# Review of a minibinder against a DUF1311 domain-containing protein

The target was a DUF1311 domain-containing protein from Sphingomonas cavernae.

Target sequence: MTLVAALVFWAQAAVPPPQEQLQANCAAPAYATDMLVCDDYDLRARDAEMGAMLTQLDATPVTGLPPLIEPQAEWFKRRSRCAFKENHRQCTADAYEERTILLRTLLEPDGAEAPRYRCAASWLPEGAEARILRKRALVIWSKGKRIGVAMQRFEHSDWRPYALLEGTFEQPEVVGSGTSKMKCIGISH

Starting binder sequence: MKKKIKNLFKNVKDPEERLQALLIYAKLLFRAFKKLLKEGLVTNEDFFEFYNEIIDEAKEIQKEHPELEEEAEKVLKEMRKIFKEYLKEKKKNK

All structures and effects on binding described here were computed by a structure prediction model, and none was measured in a laboratory.

Mutant 1. The binder substitutions p.Lys6Phe and p.Tyr51Phe ranked far worse than the starting design, which remained the baseline. Lys6, in helix 1, had no stable target contact, while Tyr51, in helix 3, lay against target Ala32 and Phe84. The mutant could not be placed reliably on the target. Phenylalanine kept the ring at position 51, so the cause may have been the missing hydroxyl or the new hydrophobic group in helix 1.

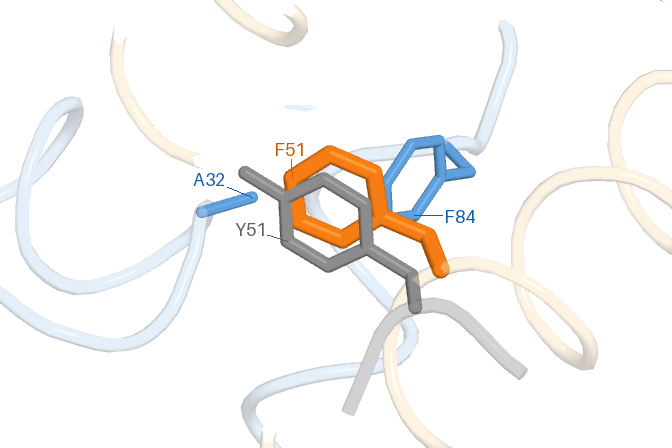
Close-up of p.Tyr51Phe with target Ala32 and Phe84, showing the old side chain in gray, the new one in orange and target residues in blue. In every panel, a dashed line is a polar contact in that particular model; the text goes by what most predictions agree on, which may be fewer bonds.

Mutant 2. With p.Glu60Tyr and p.Arg80Trp, the binder ranked far worse, and no dependable binding arrangement emerged. Glu60, in helix 3, had made no lasting contact. Arg80, in helix 4, had hydrogen-bonded to the backbone of target Pro29 and rested on target Met35. A rigid indole may have been unable to reproduce the reach and bonding geometry of arginine, although that substitution was not tested alone.

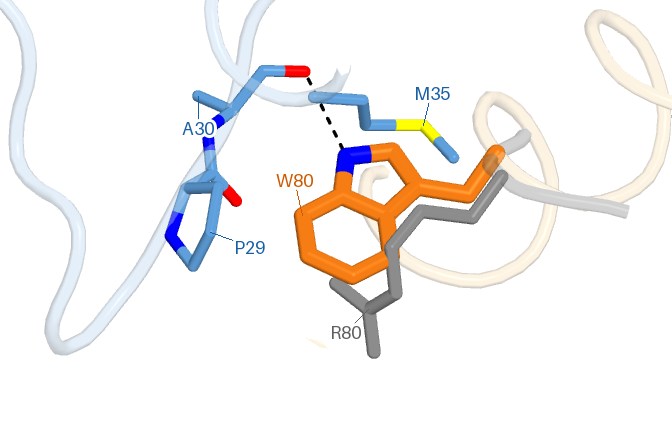
The p.Arg80Trp substitution with target Pro29, Ala30 and Met35.

Mutant 3. Combining p.Lys4Tyr, in a loop, with p.Leu8Lys, in helix 1, gave a far worse ranking. Neither original residue had consistently touched the target, so contacts did not explain why the predicted placement became uncertain. A charge in place of leucine may have disturbed the binder's own packing.

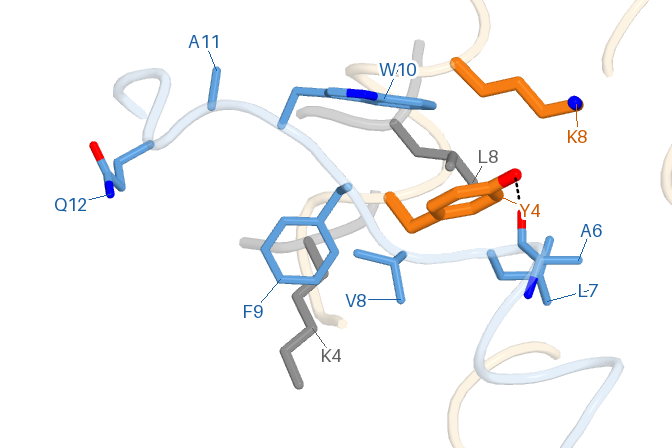
The p.Lys4Tyr and p.Leu8Lys substitutions with target residues Ala6 through Gln12.

Mutant 4. The pair p.Phe50Met and p.Tyr86Phe ranked worse than the baseline and yielded no trustworthy complex. Phe50, in helix 3, had lacked a regular target partner, whereas Tyr86, in helix 4, had leaned on target Phe84. Both substitutions were chemically conservative, but either the loss of a ring at position 50 or the loss of a hydroxyl at position 86 could have mattered.

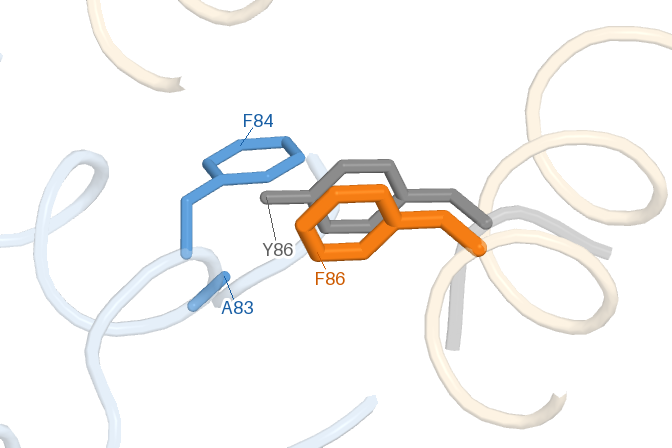
The p.Tyr86Phe substitution with target Ala83 and Phe84.

Mutant 5. Carrying p.Lys10Tyr in a loop and p.Glu16Lys in helix 2, this mutant ranked better and became the baseline. Neither position held a stable target contact before or after. The binder shifted on the target, and its Lys90 stopped packing against target Glu86. These contacts did not account for the gain, which may have been an indirect effect of either substitution.

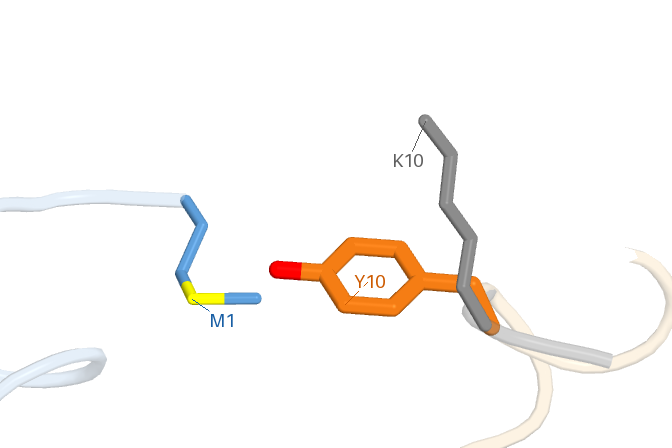
The p.Lys10Tyr substitution with target Met1, the old binder overlaid on the new pose.

Mutant 6. Two helix 4 substitutions, p.Leu76Phe and p.Phe83Leu, ranked far worse, leaving the binder without a convincing position on the target. Leu76 had made no persistent contact, but binder Phe83 had nestled against target Ala32, Met35, Leu36, Ala83 and Phe84. Leucine, though hydrophobic, perhaps covered this nonpolar patch less well than a broad, flat ring. A penalty from the added bulk at position 76 could not be excluded.

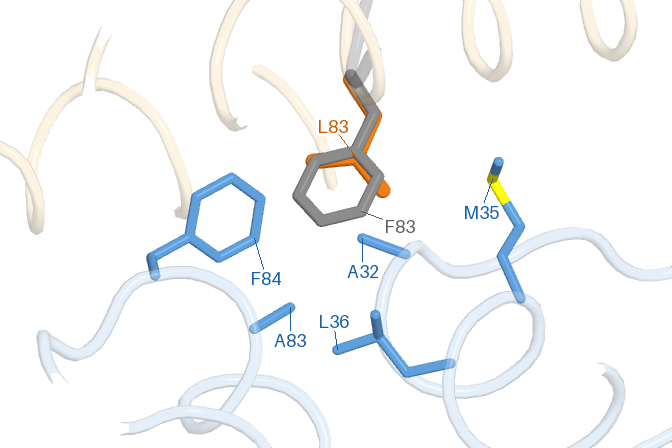
The p.Phe83Leu substitution, overlaid on the earlier pose, with target Ala32, Met35, Leu36, Ala83 and Phe84.

Mutant 7. Introducing p.Asn52Glu and p.Lys59His into helix 3 made the design rank far worse. Both original residues had lain against target Tyr31, and Lys59 had also hydrogen-bonded to target Gln21. The mutant's placement was too uncertain to assign new contacts. Histidine may have been too short to replace lysine, or a negative charge may have been unwelcome beside the target's tyrosine ring.

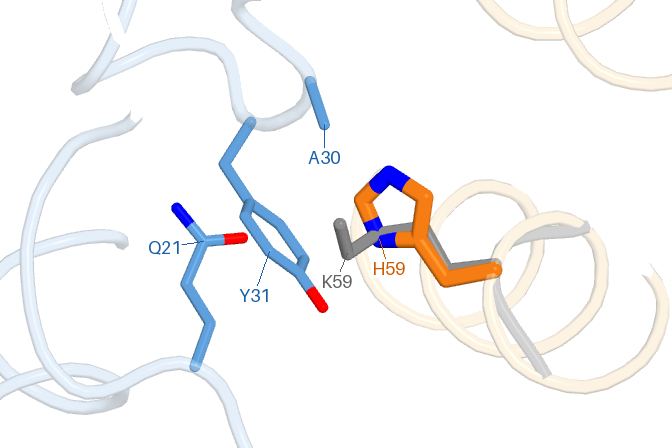
The p.Lys59His substitution, overlaid on the earlier pose, with target Gln21, Ala30 and Tyr31.

Mutant 8. With p.Leu76Tyr and p.Phe83Tyr in helix 4, the design ranked better, and both were carried forward. Tyr76 reached target Ala30, where leucine had made no steady contact. Tyr83 kept the packing against target Ala32, Met35, Ala83 and Phe84, gave up Leu36, and added a hydrogen bond to the backbone of target Ala83. Tyrosine plausibly suited this site because its ring still covered the nonpolar patch while its hydroxyl found a polar partner. Either new contact, or both, could have produced the gain.

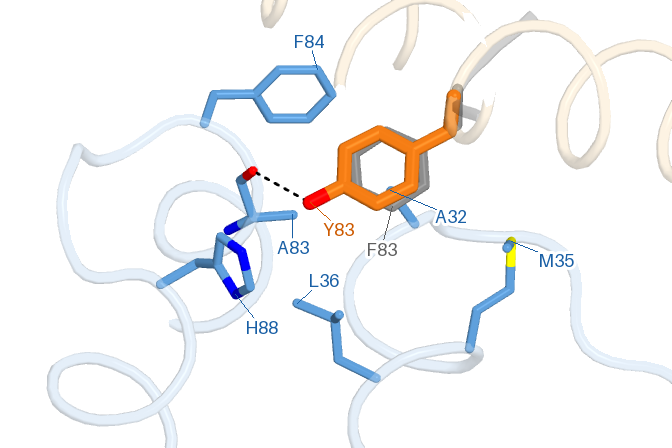
The p.Phe83Tyr substitution with target Ala32, Met35, Leu36, Ala83, Phe84 and His88.

Mutant 9. The neighboring substitutions p.Tyr83Glu and p.Lys84Glu ranked far worse, with no reliable complex predicted. In the baseline, binder Tyr83 had covered the nonpolar patch and bonded to the target backbone, while binder Lys84 had rested on target Met35. Carboxylates are costly to remove from water, which probably made them a poor match for this surface.

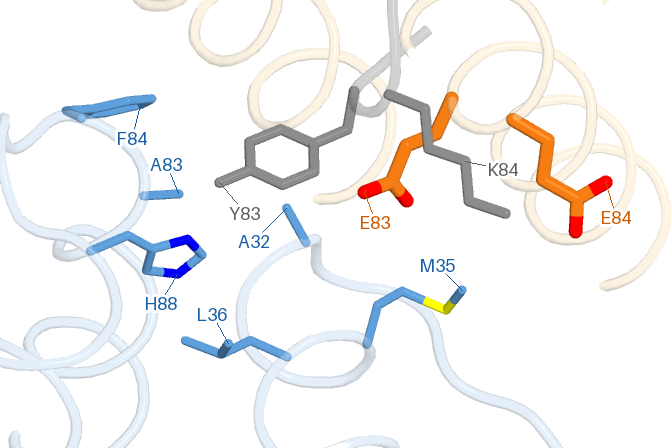
The p.Tyr83Glu and p.Lys84Glu substitutions with target Ala32, Met35, Leu36, Ala83, Phe84 and His88.

Mutant 10. In helix 3, p.Ile55Val and p.Lys63Arg together ranked better and set a new baseline. The smaller Val55 preserved the packing against target Ala30 and Tyr31, and Arg63 extended lysine's contact with target Pro18 to include Gln19. Elsewhere, binder Tyr51 gained a hydrogen bond to the backbone of target Ala30 and packing against target Tyr31, while binder Lys59 lost its contact with that ring. Trimming position 55 may have let the helix settle against this target loop, though arginine's wider reach could equally have helped.

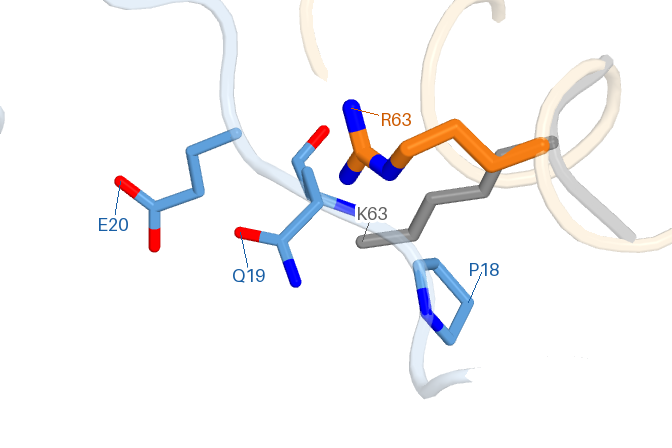
The p.Lys63Arg substitution with target Pro18, Gln19 and Glu20.

Mutant 11. Adding p.Lys3Glu and p.Asn44Asp left the ranking about the same, and neither was kept. Position 3, in a loop, had no stable target contact in either form. In helix 3, Asp44 sat against target Phe84, which asparagine had only grazed, and elsewhere binder Lys94 gained a salt bridge to target Glu86. The extra contacts brought no clear benefit in predicted binding.

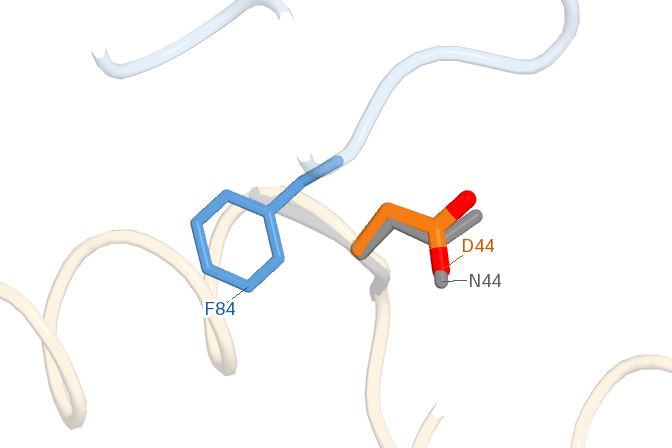
The p.Asn44Asp substitution with target Phe84.

Mutant 12. Pairing p.Leu23Lys with p.Asn44Asp produced a design that ranked roughly level with the baseline, which stayed in place. Position 23, in helix 2, made no lasting target contact before or after, and this time Asp44 merely brushed target Phe84, as asparagine had. Taken with the previous mutant, this suggested that position 44 accepted either side chain.

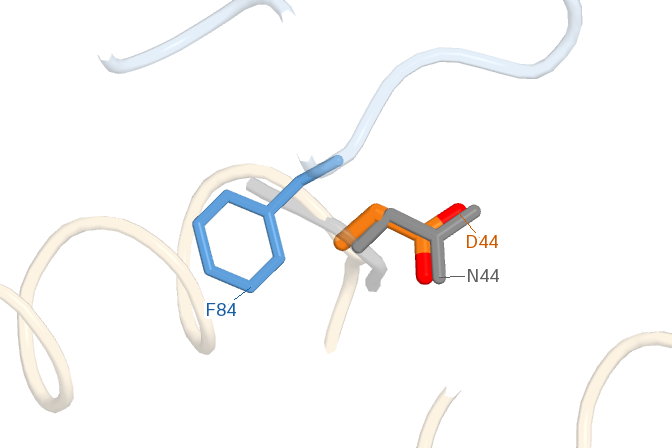
Close-up of p.Asn44Asp beside target Phe84.

Mutant 13. The helix 4 substitutions p.Tyr83His and p.Lys90Arg ranked far worse. Of tyrosine's target partners, His83 retained only Met35, and the backbone hydrogen bond disappeared. Arg90 lacked even lysine's faint contact with target Glu86, and binder Lys84 came away from target Met35. Histidine's smaller, more polar ring seemed the likelier cause, suggesting that aromatic character alone was not enough at position 83.

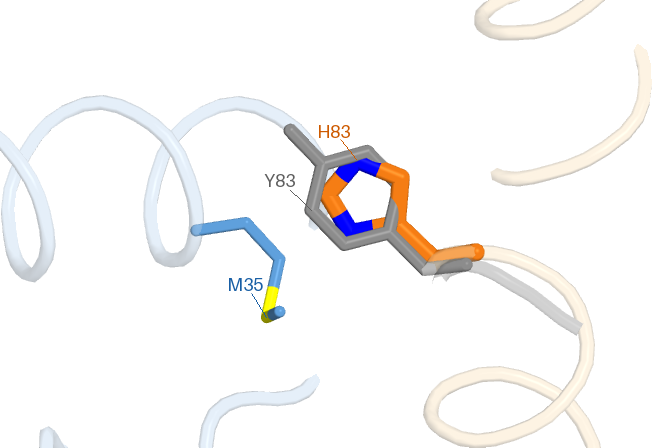
The p.Tyr83His substitution with target Met35, the old binder overlaid on the new pose.

Mutant 14. After p.Glu45Lys and p.Tyr83Arg, the binder ranked far worse and adopted a different pose. Glu45, in helix 3, had formed a salt bridge with target Arg81, and Tyr83 had occupied the nonpolar patch. Neither replacement held any stable target contact. Repulsion between Lys45 and target Arg81, and the cost of burying a charge at position 83, were both plausible causes.

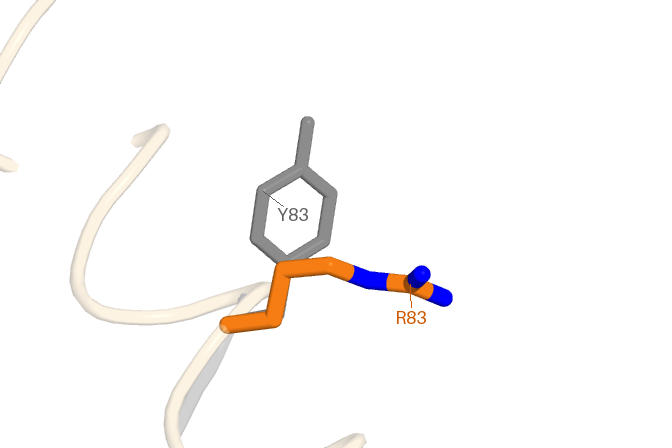
The p.Tyr83Arg substitution, the old binder overlaid on the new pose, with no target residue near enough to draw.

Mutant 15. With p.Asn11Gly in a loop and p.Glu53Asp in helix 3, the ranking was essentially unchanged, and the baseline was retained. Neither position engaged the target consistently before or after, which may explain why a more flexible loop residue and a shorter acid were tolerated.

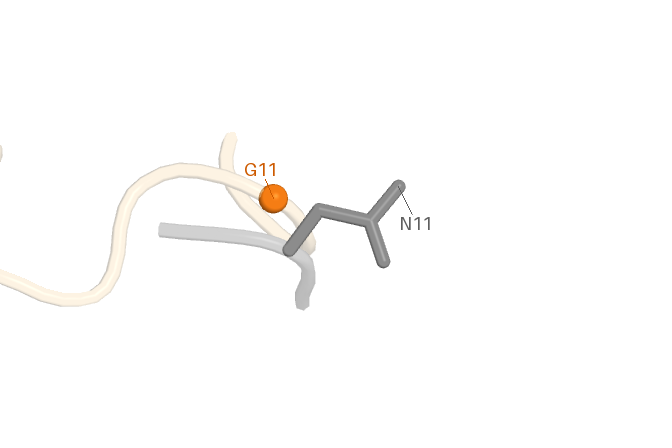
The p.Asn11Gly substitution, with no target residue near enough to draw.

The best design overall was mutant 10, which carried p.Lys10Tyr, p.Glu16Lys, p.Ile55Val, p.Lys63Arg, p.Leu76Tyr and p.Phe83Tyr. It ranked far better than the start, and its interface was predicted with confidence.

Final binder sequence: MKKKIKNLFYNVKDPKERLQALLIYAKLLFRAFKKLLKEGLVTNEDFFEFYNEIVDEAKEIQREHPELEEEAEKVYKEMRKIYKEYLKEKKKNK

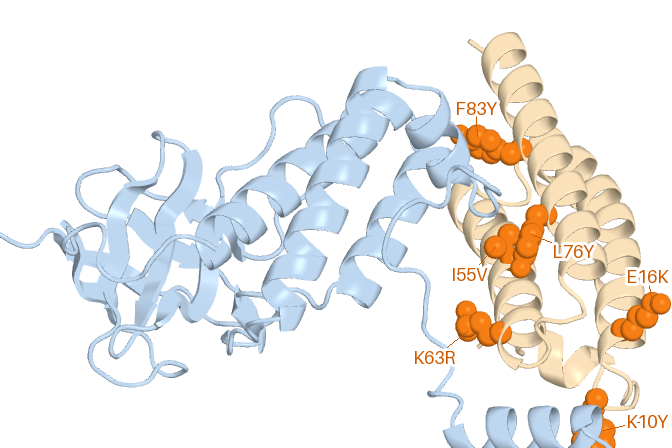
The whole final complex, with the target in pale blue, the binder in pale orange and side chains that differ from the start as orange spheres.

The predictions favored an interface carried by binder helices 3 and 4, although paired substitutions left each individual preference an inference. On helix 4, they favored a six-membered aromatic ring at position 83 against target Ala32, Met35, Ala83 and Phe84, with tyrosine also supplying a backbone hydrogen bond. Binder Tyr76 reached target Ala30, the long side chains of Arg80 and Lys84 covered target Met35, and Arg80 bonded to the backbone of target Pro29. The binder's aromatic Phe47, Phe48, Tyr51 and Tyr86 gathered around target Phe84.

On helix 3, the favored design set acidic Glu45 opposite target Arg81 and compact, nonpolar Val55 against target Ala30 and Tyr31. Binder Tyr51, Asn52 and Asp56 also engaged target Tyr31, while the long, basic Lys59 and Arg63 reached the target loop from Pro18 to Gln21.

The predictions disfavored mutants with leucine, histidine or a charged residue at binder position 83, as well as those that reversed the charge at 45 or 84, replaced Arg80, altered Asn52 and Lys59 together, or removed the hydroxyl of Tyr51 or Tyr86. Positions without target contacts also called for care, since substitutions there moved the ranking in both directions.